Designing a minibinder for Salmolysin

A methionine directly beside another methionine marks this site on Salmolysin, from Eubacteriales. More of these flexible, greasy side chains lie nearby, flanked by polar and charged residues. The binder has 64 residues and meets the site with two helices. Everything I say about structures and binding outcomes is computed rather than measured.

Target: MKREDTIGFNIRSIDNMLMRKAMAMSDEESGKNGMMPVMQGWIMGYLYDHKEEEIFQRDIEAQFYIARSTVTCLVKQMEQKGYIARVAVERDCRLKRLCLLEKGEEIHKRFLQNIEKVEEEIREGVSEEELQTFLKVAVKIRNNLEELQYCSGKCSRRVNYPRPKGHGLVTAQSY

Starting binder, the first working design: SEEAEQARLVAAFADDLLEIAKSLSGEDAKEAMESFLRIIEGFLDAKSLERLREIAEDLLKRFQ

This is the structural model for those sequences.
């Protein structure tokens, strides 16, 4: 089987291209062209989608599979830029929830508009039938991967991967 | 060209590493840089990735 005909090769190729696009969009907002601004965008989107919940730094670590120290760095930068605030929770002042501020919300809404444009562009030449088939196949592949993780003999141990996941979930994690 | 694209990515990711070095110290900075490099390694050829590893090591020494 040719490498190019594998599921893994095609997913990684598409993901790399989408991430490069995301880095370009983040550059327009911050003047920086890198991965940290993209990850900050993921956090802003997640907070936007979960306004009714108390979200803590550990939730970001779990949602995106990012090391605690990296999330700490991201959160410090976002707070410094005025995108978020860390707010003490009434029941325990040592607990700091993450709160999306107006500036962060505005940035996220602009990224949503750009993401919608990218989605329209990548759908060009893809029929509705092809799209629905692709989405169904993606669900099957995801389920198979989840089952492999469970049956690998490591189901009682947590394995942290630095790659973010959340594609197609309720999160604002987009390309 | 592919070489030009790799150079642009190295520059952008080096800026990211610098921000880590400025925001964290000690073992936390080392852990964050290692985690970051794993996140971005798929965008880079072997030469460019090695260059960023060297930059990360240099930054860790400078910002101890």
């Amino acid at each position: 089987m040719k490498r190019e005909d594998t599921i893994g090769f095609n997913i990684r190729s598409i993901d790399n291209m989408l991430m490069r696009k995301a880095m370009a969009m983040s550059d327009e907002e911050s003047g920086k062209n890198g991965m940290m601004p993209v990850m900050q965008g993921w956090i802003m989107g997640y907070l936007y989608d979960h306004k009714e919940e108390e979200i803590f730094q550990r939730d970001i670590e779990a949602q995106f599979y990012i090391a605690r120290s990296t999330v700490t760095c991201l959160v410090k930068q976002m707070e410094q830029k005025g995108y978020i605030a860390r707010v003490a929770v009434e029941r325990d002042c040592r607990l700091k929830r993450l709160c999306l501020l107006e500036k962060g919300e505005e940035i996220h809404k602009r990224f949503l508009q750009n993401i919608e444009k990218v989605e329209e562009e990548i759908r060009e030449g893809v029929s509705e039938e092809e799209l629905q088939t692709f989405l169904k196949v993606a669900v099957k592949i995801r389920n198979n991967l989840e089952e492999l993780q469970y049956c690998s003999g490591k189901c009682s141990r947590r394995v942290n991967y630095p790659r973010p996941k959340g594609h197609g979930l309720v999160t604002a994690q987009s390309y | 060209s592919e070489e030009a694209e790799q150079a642009r990515l190295v520059a952008a990711f080096a800026d990211d590493l610098l921000e880590i070095a400025k925001s964290l110290s000690g073992e936390d900075a080392k852990e964050a840089m290692e985690s970051f490099l794993r996140i971005i390694e798929g965008f880079l050829d072997a030469k460019s990735l090695e260059r960023l590893r060297e930059i990360a090591e240099d930054l860790l020494k400078r910002f101890q």

According to the prediction, F43H makes the binder worse at holding the target. Phe43, on binder helix 2, lies against target Asn16, Met19, Arg20 and Met23. Histidine gains a hydrogen bond to Asn16 but loses Arg20 and Met23, so a polar ring seems a poor trade here.

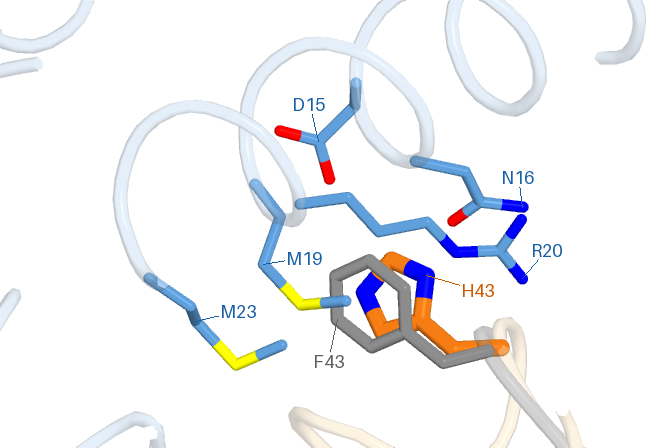
F43H beside target Asn16, Met19, Arg20 and Met23, with the old side chain gray, the new one orange and target residues blue. In every panel, a dashed line is a polar contact in that particular model; the text goes by what most predictions agree on, which may be fewer bonds.

If E5F and E19Q are introduced, binding is expected to weaken greatly. These helix 1 glutamates form salt bridges with target Arg20 and Lys32, respectively. The phenylalanine rests against Arg20 without pairing its charge, the glutamine only grazes Lys32, and backbone hydrogen bonds from helix 2 disappear. I can't divide the blame between the changes.

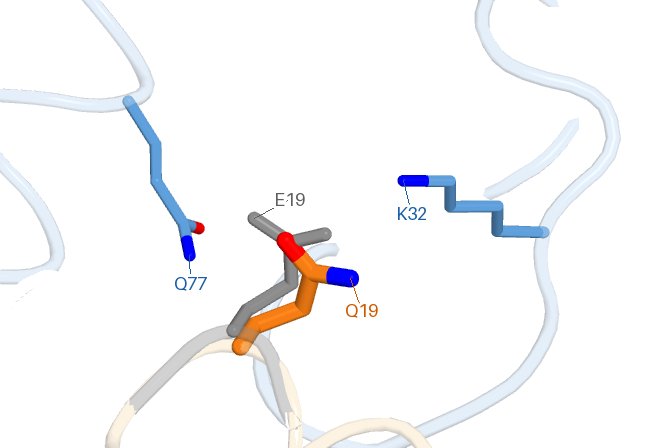
E19Q with target Lys32 and Gln77.

If I had to sum up the prediction for F43V in a word, it'd be neutral. Valine keeps target Asn16, Met19 and Arg20 but misses Met23, while contacts elsewhere rearrange. Compared with histidine, this suggests that being nonpolar matters more than having a ring. The working design keeps Phe43.

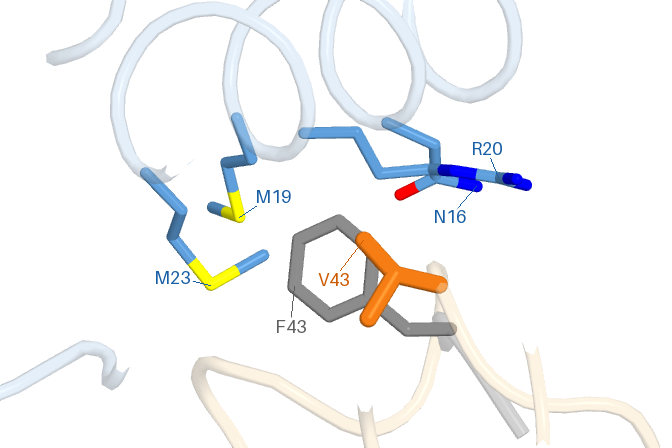
F43V near target Asn16, Met19, Arg20 and Met23.

S23A with E31A makes predicted binding much weaker. On helix 1, Ala23 preserves the contact with target Cys73 and the backbone hydrogen bond to Lys76. On helix 2, Ala31 gives up glutamate's hydrogen bond to target Ser69, the likelier cost, though this mutant doesn't isolate it.

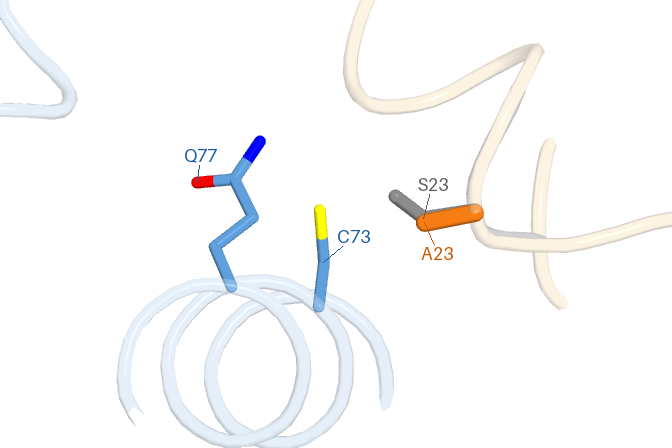
S23A with target Cys73 and Gln77.

Set against the working design, the F13M and F43Q mutant is far inferior in modelled binding. Phe13, on binder helix 1, normally covers target Met23 and Met35. With both rings gone, the binder adopts a different pose, the new side chains merely brushing target Val87, Ala88 and Arg97. The rings probably help locate it on the methionines.

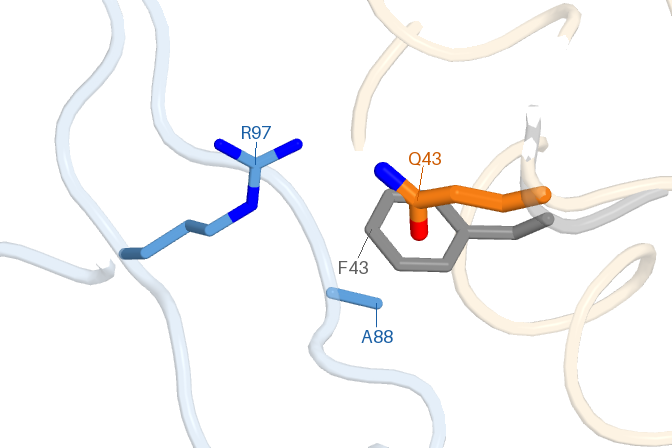
F43Q near target Ala88 and Arg97, with the old binder laid onto the new pose.

Introducing F13V is predicted to lower binding sharply. Valine hardly reaches target Met23 and loses Met35. Methionine packs well against aromatic rings, and a small nonpolar side chain apparently can't fill the same space.

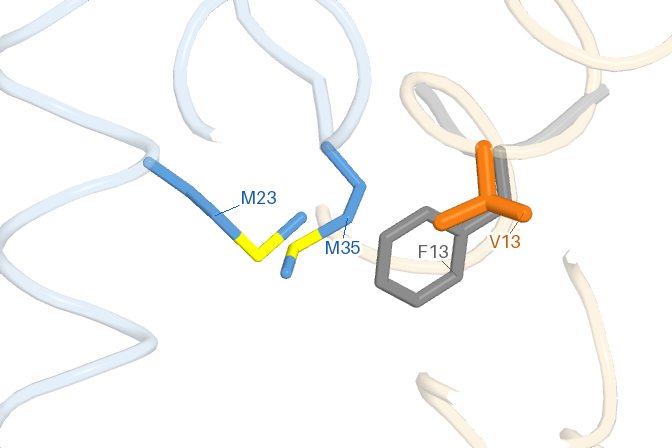
F13V with target Met23 and Met35.

According to the prediction, I20K with I40D leaves the binder far worse at holding the target. Ile20 on helix 1 touches target Met36 and Cys73, and Ile40 on helix 2 touches target Met35. The mutant has no reliable placement, plausibly because burying charges against that greasy surface is costly.

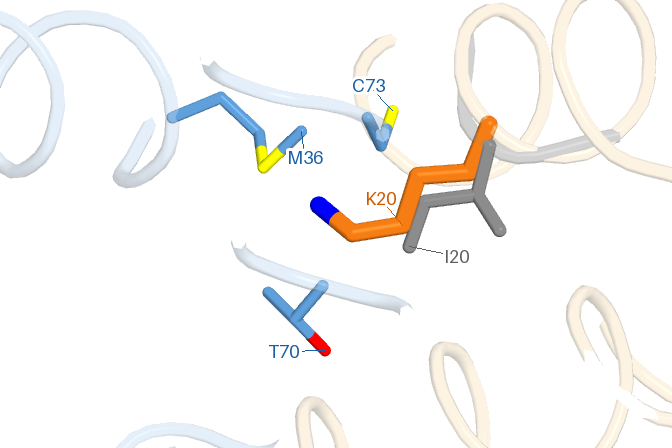
I20K laid onto the earlier design's pose, near target Met36, Thr70 and Cys73.

If E19W and L24Q go in, computed binding weakens greatly. Tryptophan trades the salt bridge to target Lys32 for contact with Met36 and Gln77. In the binder's loop, Leu24 nestles against target Ser69, Thr72 and Cys73, whereas glutamine keeps only Cys73. That lost packing may be the problem, but either change could contribute.

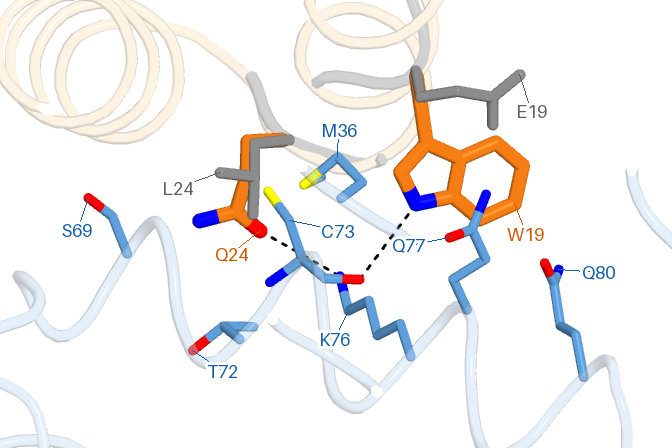
L24Q and E19W among target Met36, Ser69, Thr72, Cys73 and Gln77.

In a word, the predicted effect of E19P is neutral. Proline touches target Gln77 and drops the Lys32 salt bridge, so that bridge looks dispensable. Proline usually strains a helix, and the contacts don't explain its tolerance here. The starting sequence remains the working design.

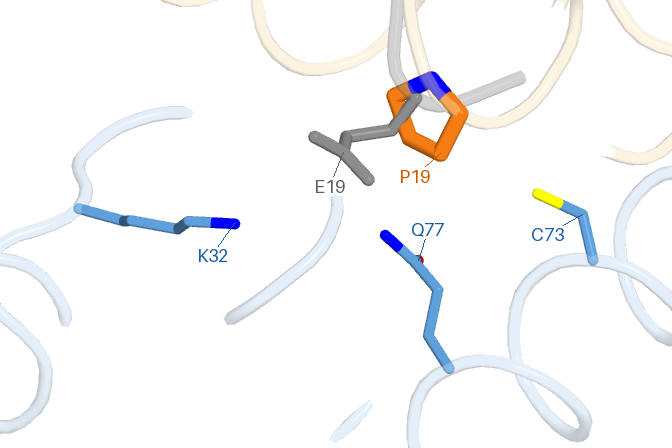
E19P with target Lys32, Cys73 and Gln77.

E31M with S35L makes modelled binding much weaker. On binder helix 2, Glu31 hydrogen-bonds to target Ser69, while Ser35 skims target Ala67 and Thr70. No dependable pose emerges for the mutant. My inference is that this polar stretch needs hydrogen-bond partners, which these greasy replacements don't supply.

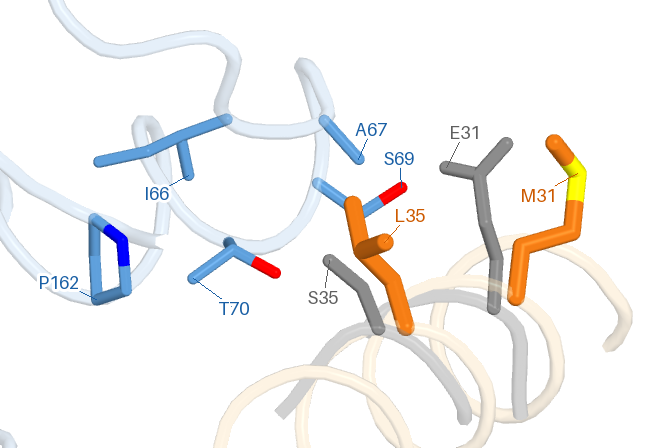
S35L and E31M near target Ile66, Ala67, Ser69 and Thr70.

Compared with the working design, the S23T mutant has superior predicted binding. Threonine keeps the contact with target Cys73 and the backbone hydrogen bond to Lys76, and now also packs against that lysine. Its extra methyl group probably fills a little space, although binder Leu24 loses target Thr72. The change is carried forward.

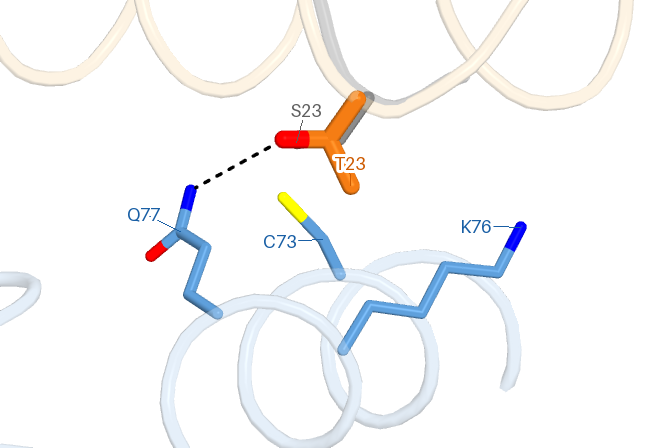
S23T with target Cys73, Lys76 and Gln77.

Introducing A11S and S35D is expected to raise binding. Position 11, on binder helix 1, has no consistent target contact either way. Binder Asp35 reaches further than serine, lying against target Ile66 and Ala67 and hydrogen-bonding to Thr70 and the Ala67 backbone. Binder Glu31 and Arg38 gain hydrogen bonds to the backbones of target Ser69 and Tyr65, while binder Ala32 loses its backbone hydrogen bonds. A carboxylate suits backbone amides and hydroxyls, so aspartate is the likelier contributor, but it isn't tested alone. Both changes join the working design.

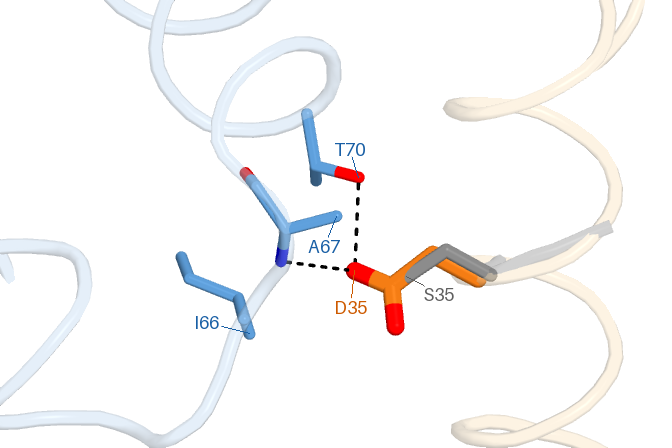
S35D with target Ile66, Ala67 and Thr70.

The prediction says D16K with D28H makes the binder far worse at holding on. Asp16 on helix 1 sits against target Gly34 and Met36 and hydrogen-bonds to the Met35 backbone. Asp28 on helix 2 hydrogen-bonds to target Ser69. The mutant can't be placed with confidence, perhaps because lysine cannot replace aspartate as a hydrogen-bond acceptor.

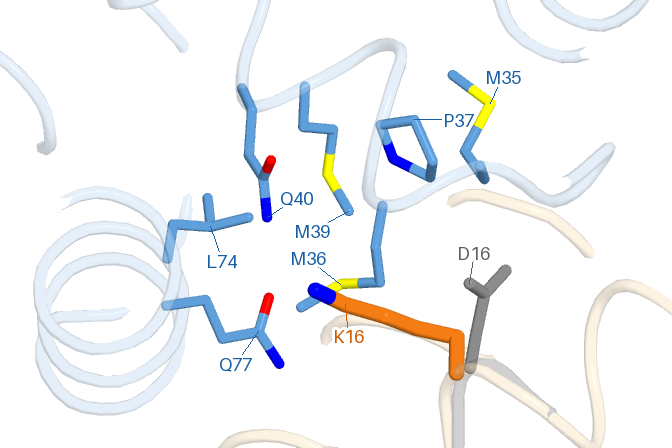
D16K laid onto the earlier design's pose, near target Met35, Met36, Pro37 and Met39.

If D16E is introduced, binding is predicted to weaken severely. Glutamate touches target Pro37 and loses the hydrogen bond to the Met35 backbone. The pose shifts, and binder Glu31 loses contacts with target Ser69. Since the charge is unchanged, the extra length is the likely trouble.

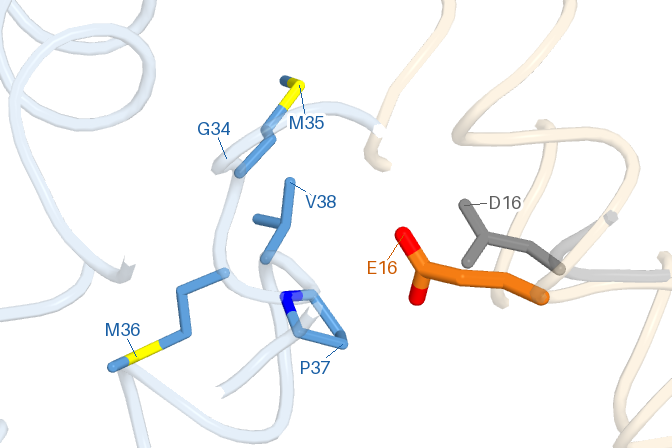
D16E beside target Gly34, Met35, Met36, Pro37 and Val38.

My word for the computed effect of I40V would be neutral. Valine still meets target Met35, so isoleucine's additional carbon seems unnecessary. The working design retains Ile40.

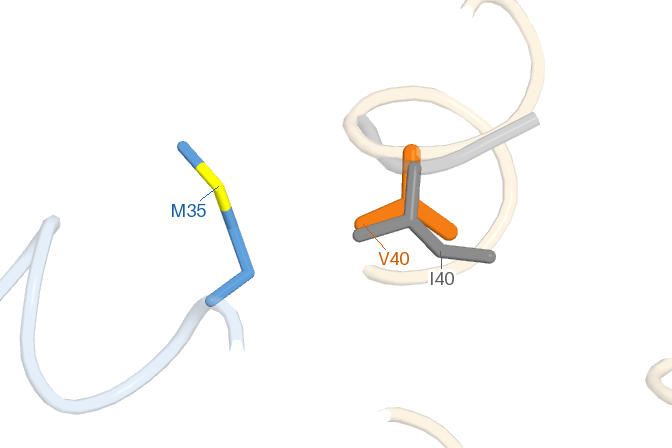
I40V with target Met35.

A12E makes predicted binding about the same. Ala12, on binder helix 1, touches target Asn33, and glutamate adds a hydrogen bond to it. That bond may simply replace bonds to water. The change is not kept.

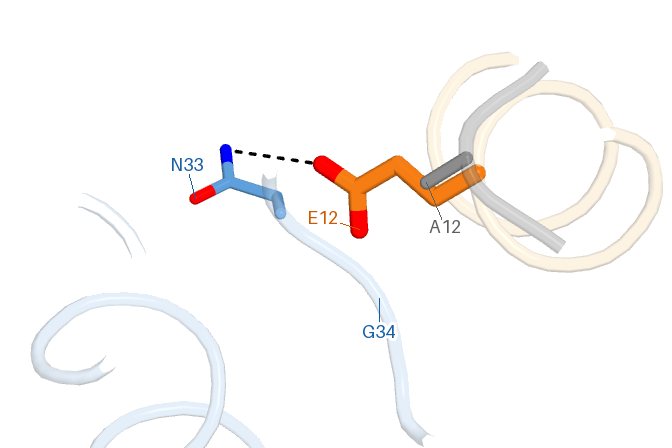
A12E with target Asn33 and Gly34.

Set beside the working design, the D28K mutant is practically indistinguishable in modelled binding. Lysine gives up the hydrogen bond to target Ser69, while binder Phe13 picks up target Gly34. That bond appears optional, but the working design keeps Asp28.

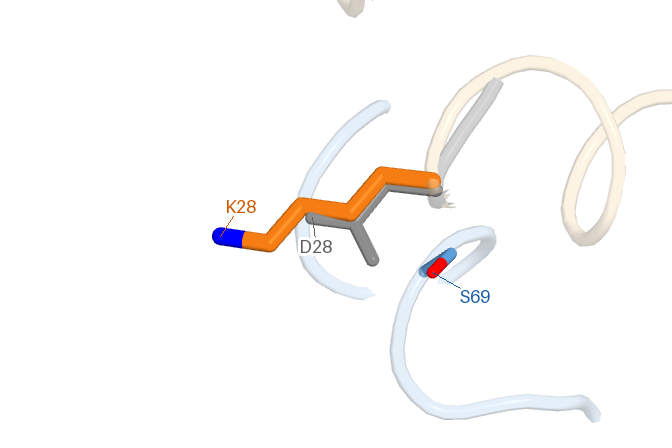
D28K with target Ser69.

Introducing E19D and T23S is predicted to leave binding roughly intact. Binder Glu19 by now only grazes target Lys32, and aspartate restores the salt bridge. Serine keeps the backbone hydrogen bond to target Lys76 but loses the packing against it and Cys73. Gain and loss may cancel, and neither change is adopted.

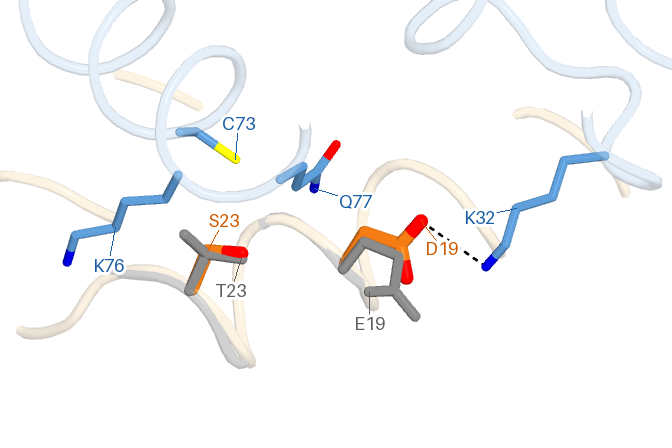
T23S and E19D near target Lys32, Cys73, Lys76 and Gln77.

The best design overall carries A11S, S23T and S35D. It is predicted to bind far better than the start, with a confidently modelled interface.

Final binder: SEEAEQARLVSAFADDLLEIAKTLSGEDAKEAMEDFLRIIEGFLDAKSLERLREIAEDLLKRFQ

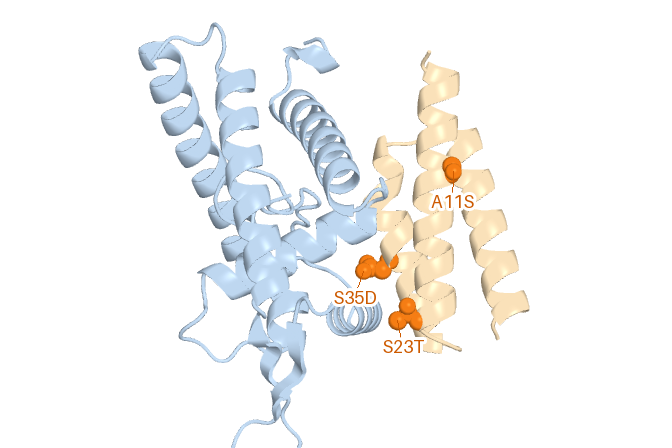
The whole final complex, with the target pale blue, the binder pale orange and side chains that differ from the start as orange spheres.

The predictions favor a nonpolar face over the target's methionines, edged with precisely placed hydrogen bonds. On the binder, that face means a large ring at Phe13, supported by Ile20, Leu24 and the untested Phe36 and Ile39. Positions 40 and 43 appear to want nonpolar side chains, with valine sufficient at either. Around the edge, the favored binder residues are a short Asp16 for the target's Met35 backbone, Thr23 against target Cys73 and Lys76, and Glu31 and Asp35 facing the target's Ala67 to Thr70 stretch, though the evidence for those last two comes from paired changes. Binder positions 12, 19 and 28 look more forgiving. The predictions argue against shrinking Phe13, lengthening Asp16, putting polar or charged groups on the nonpolar face, and making the polar edge greasy.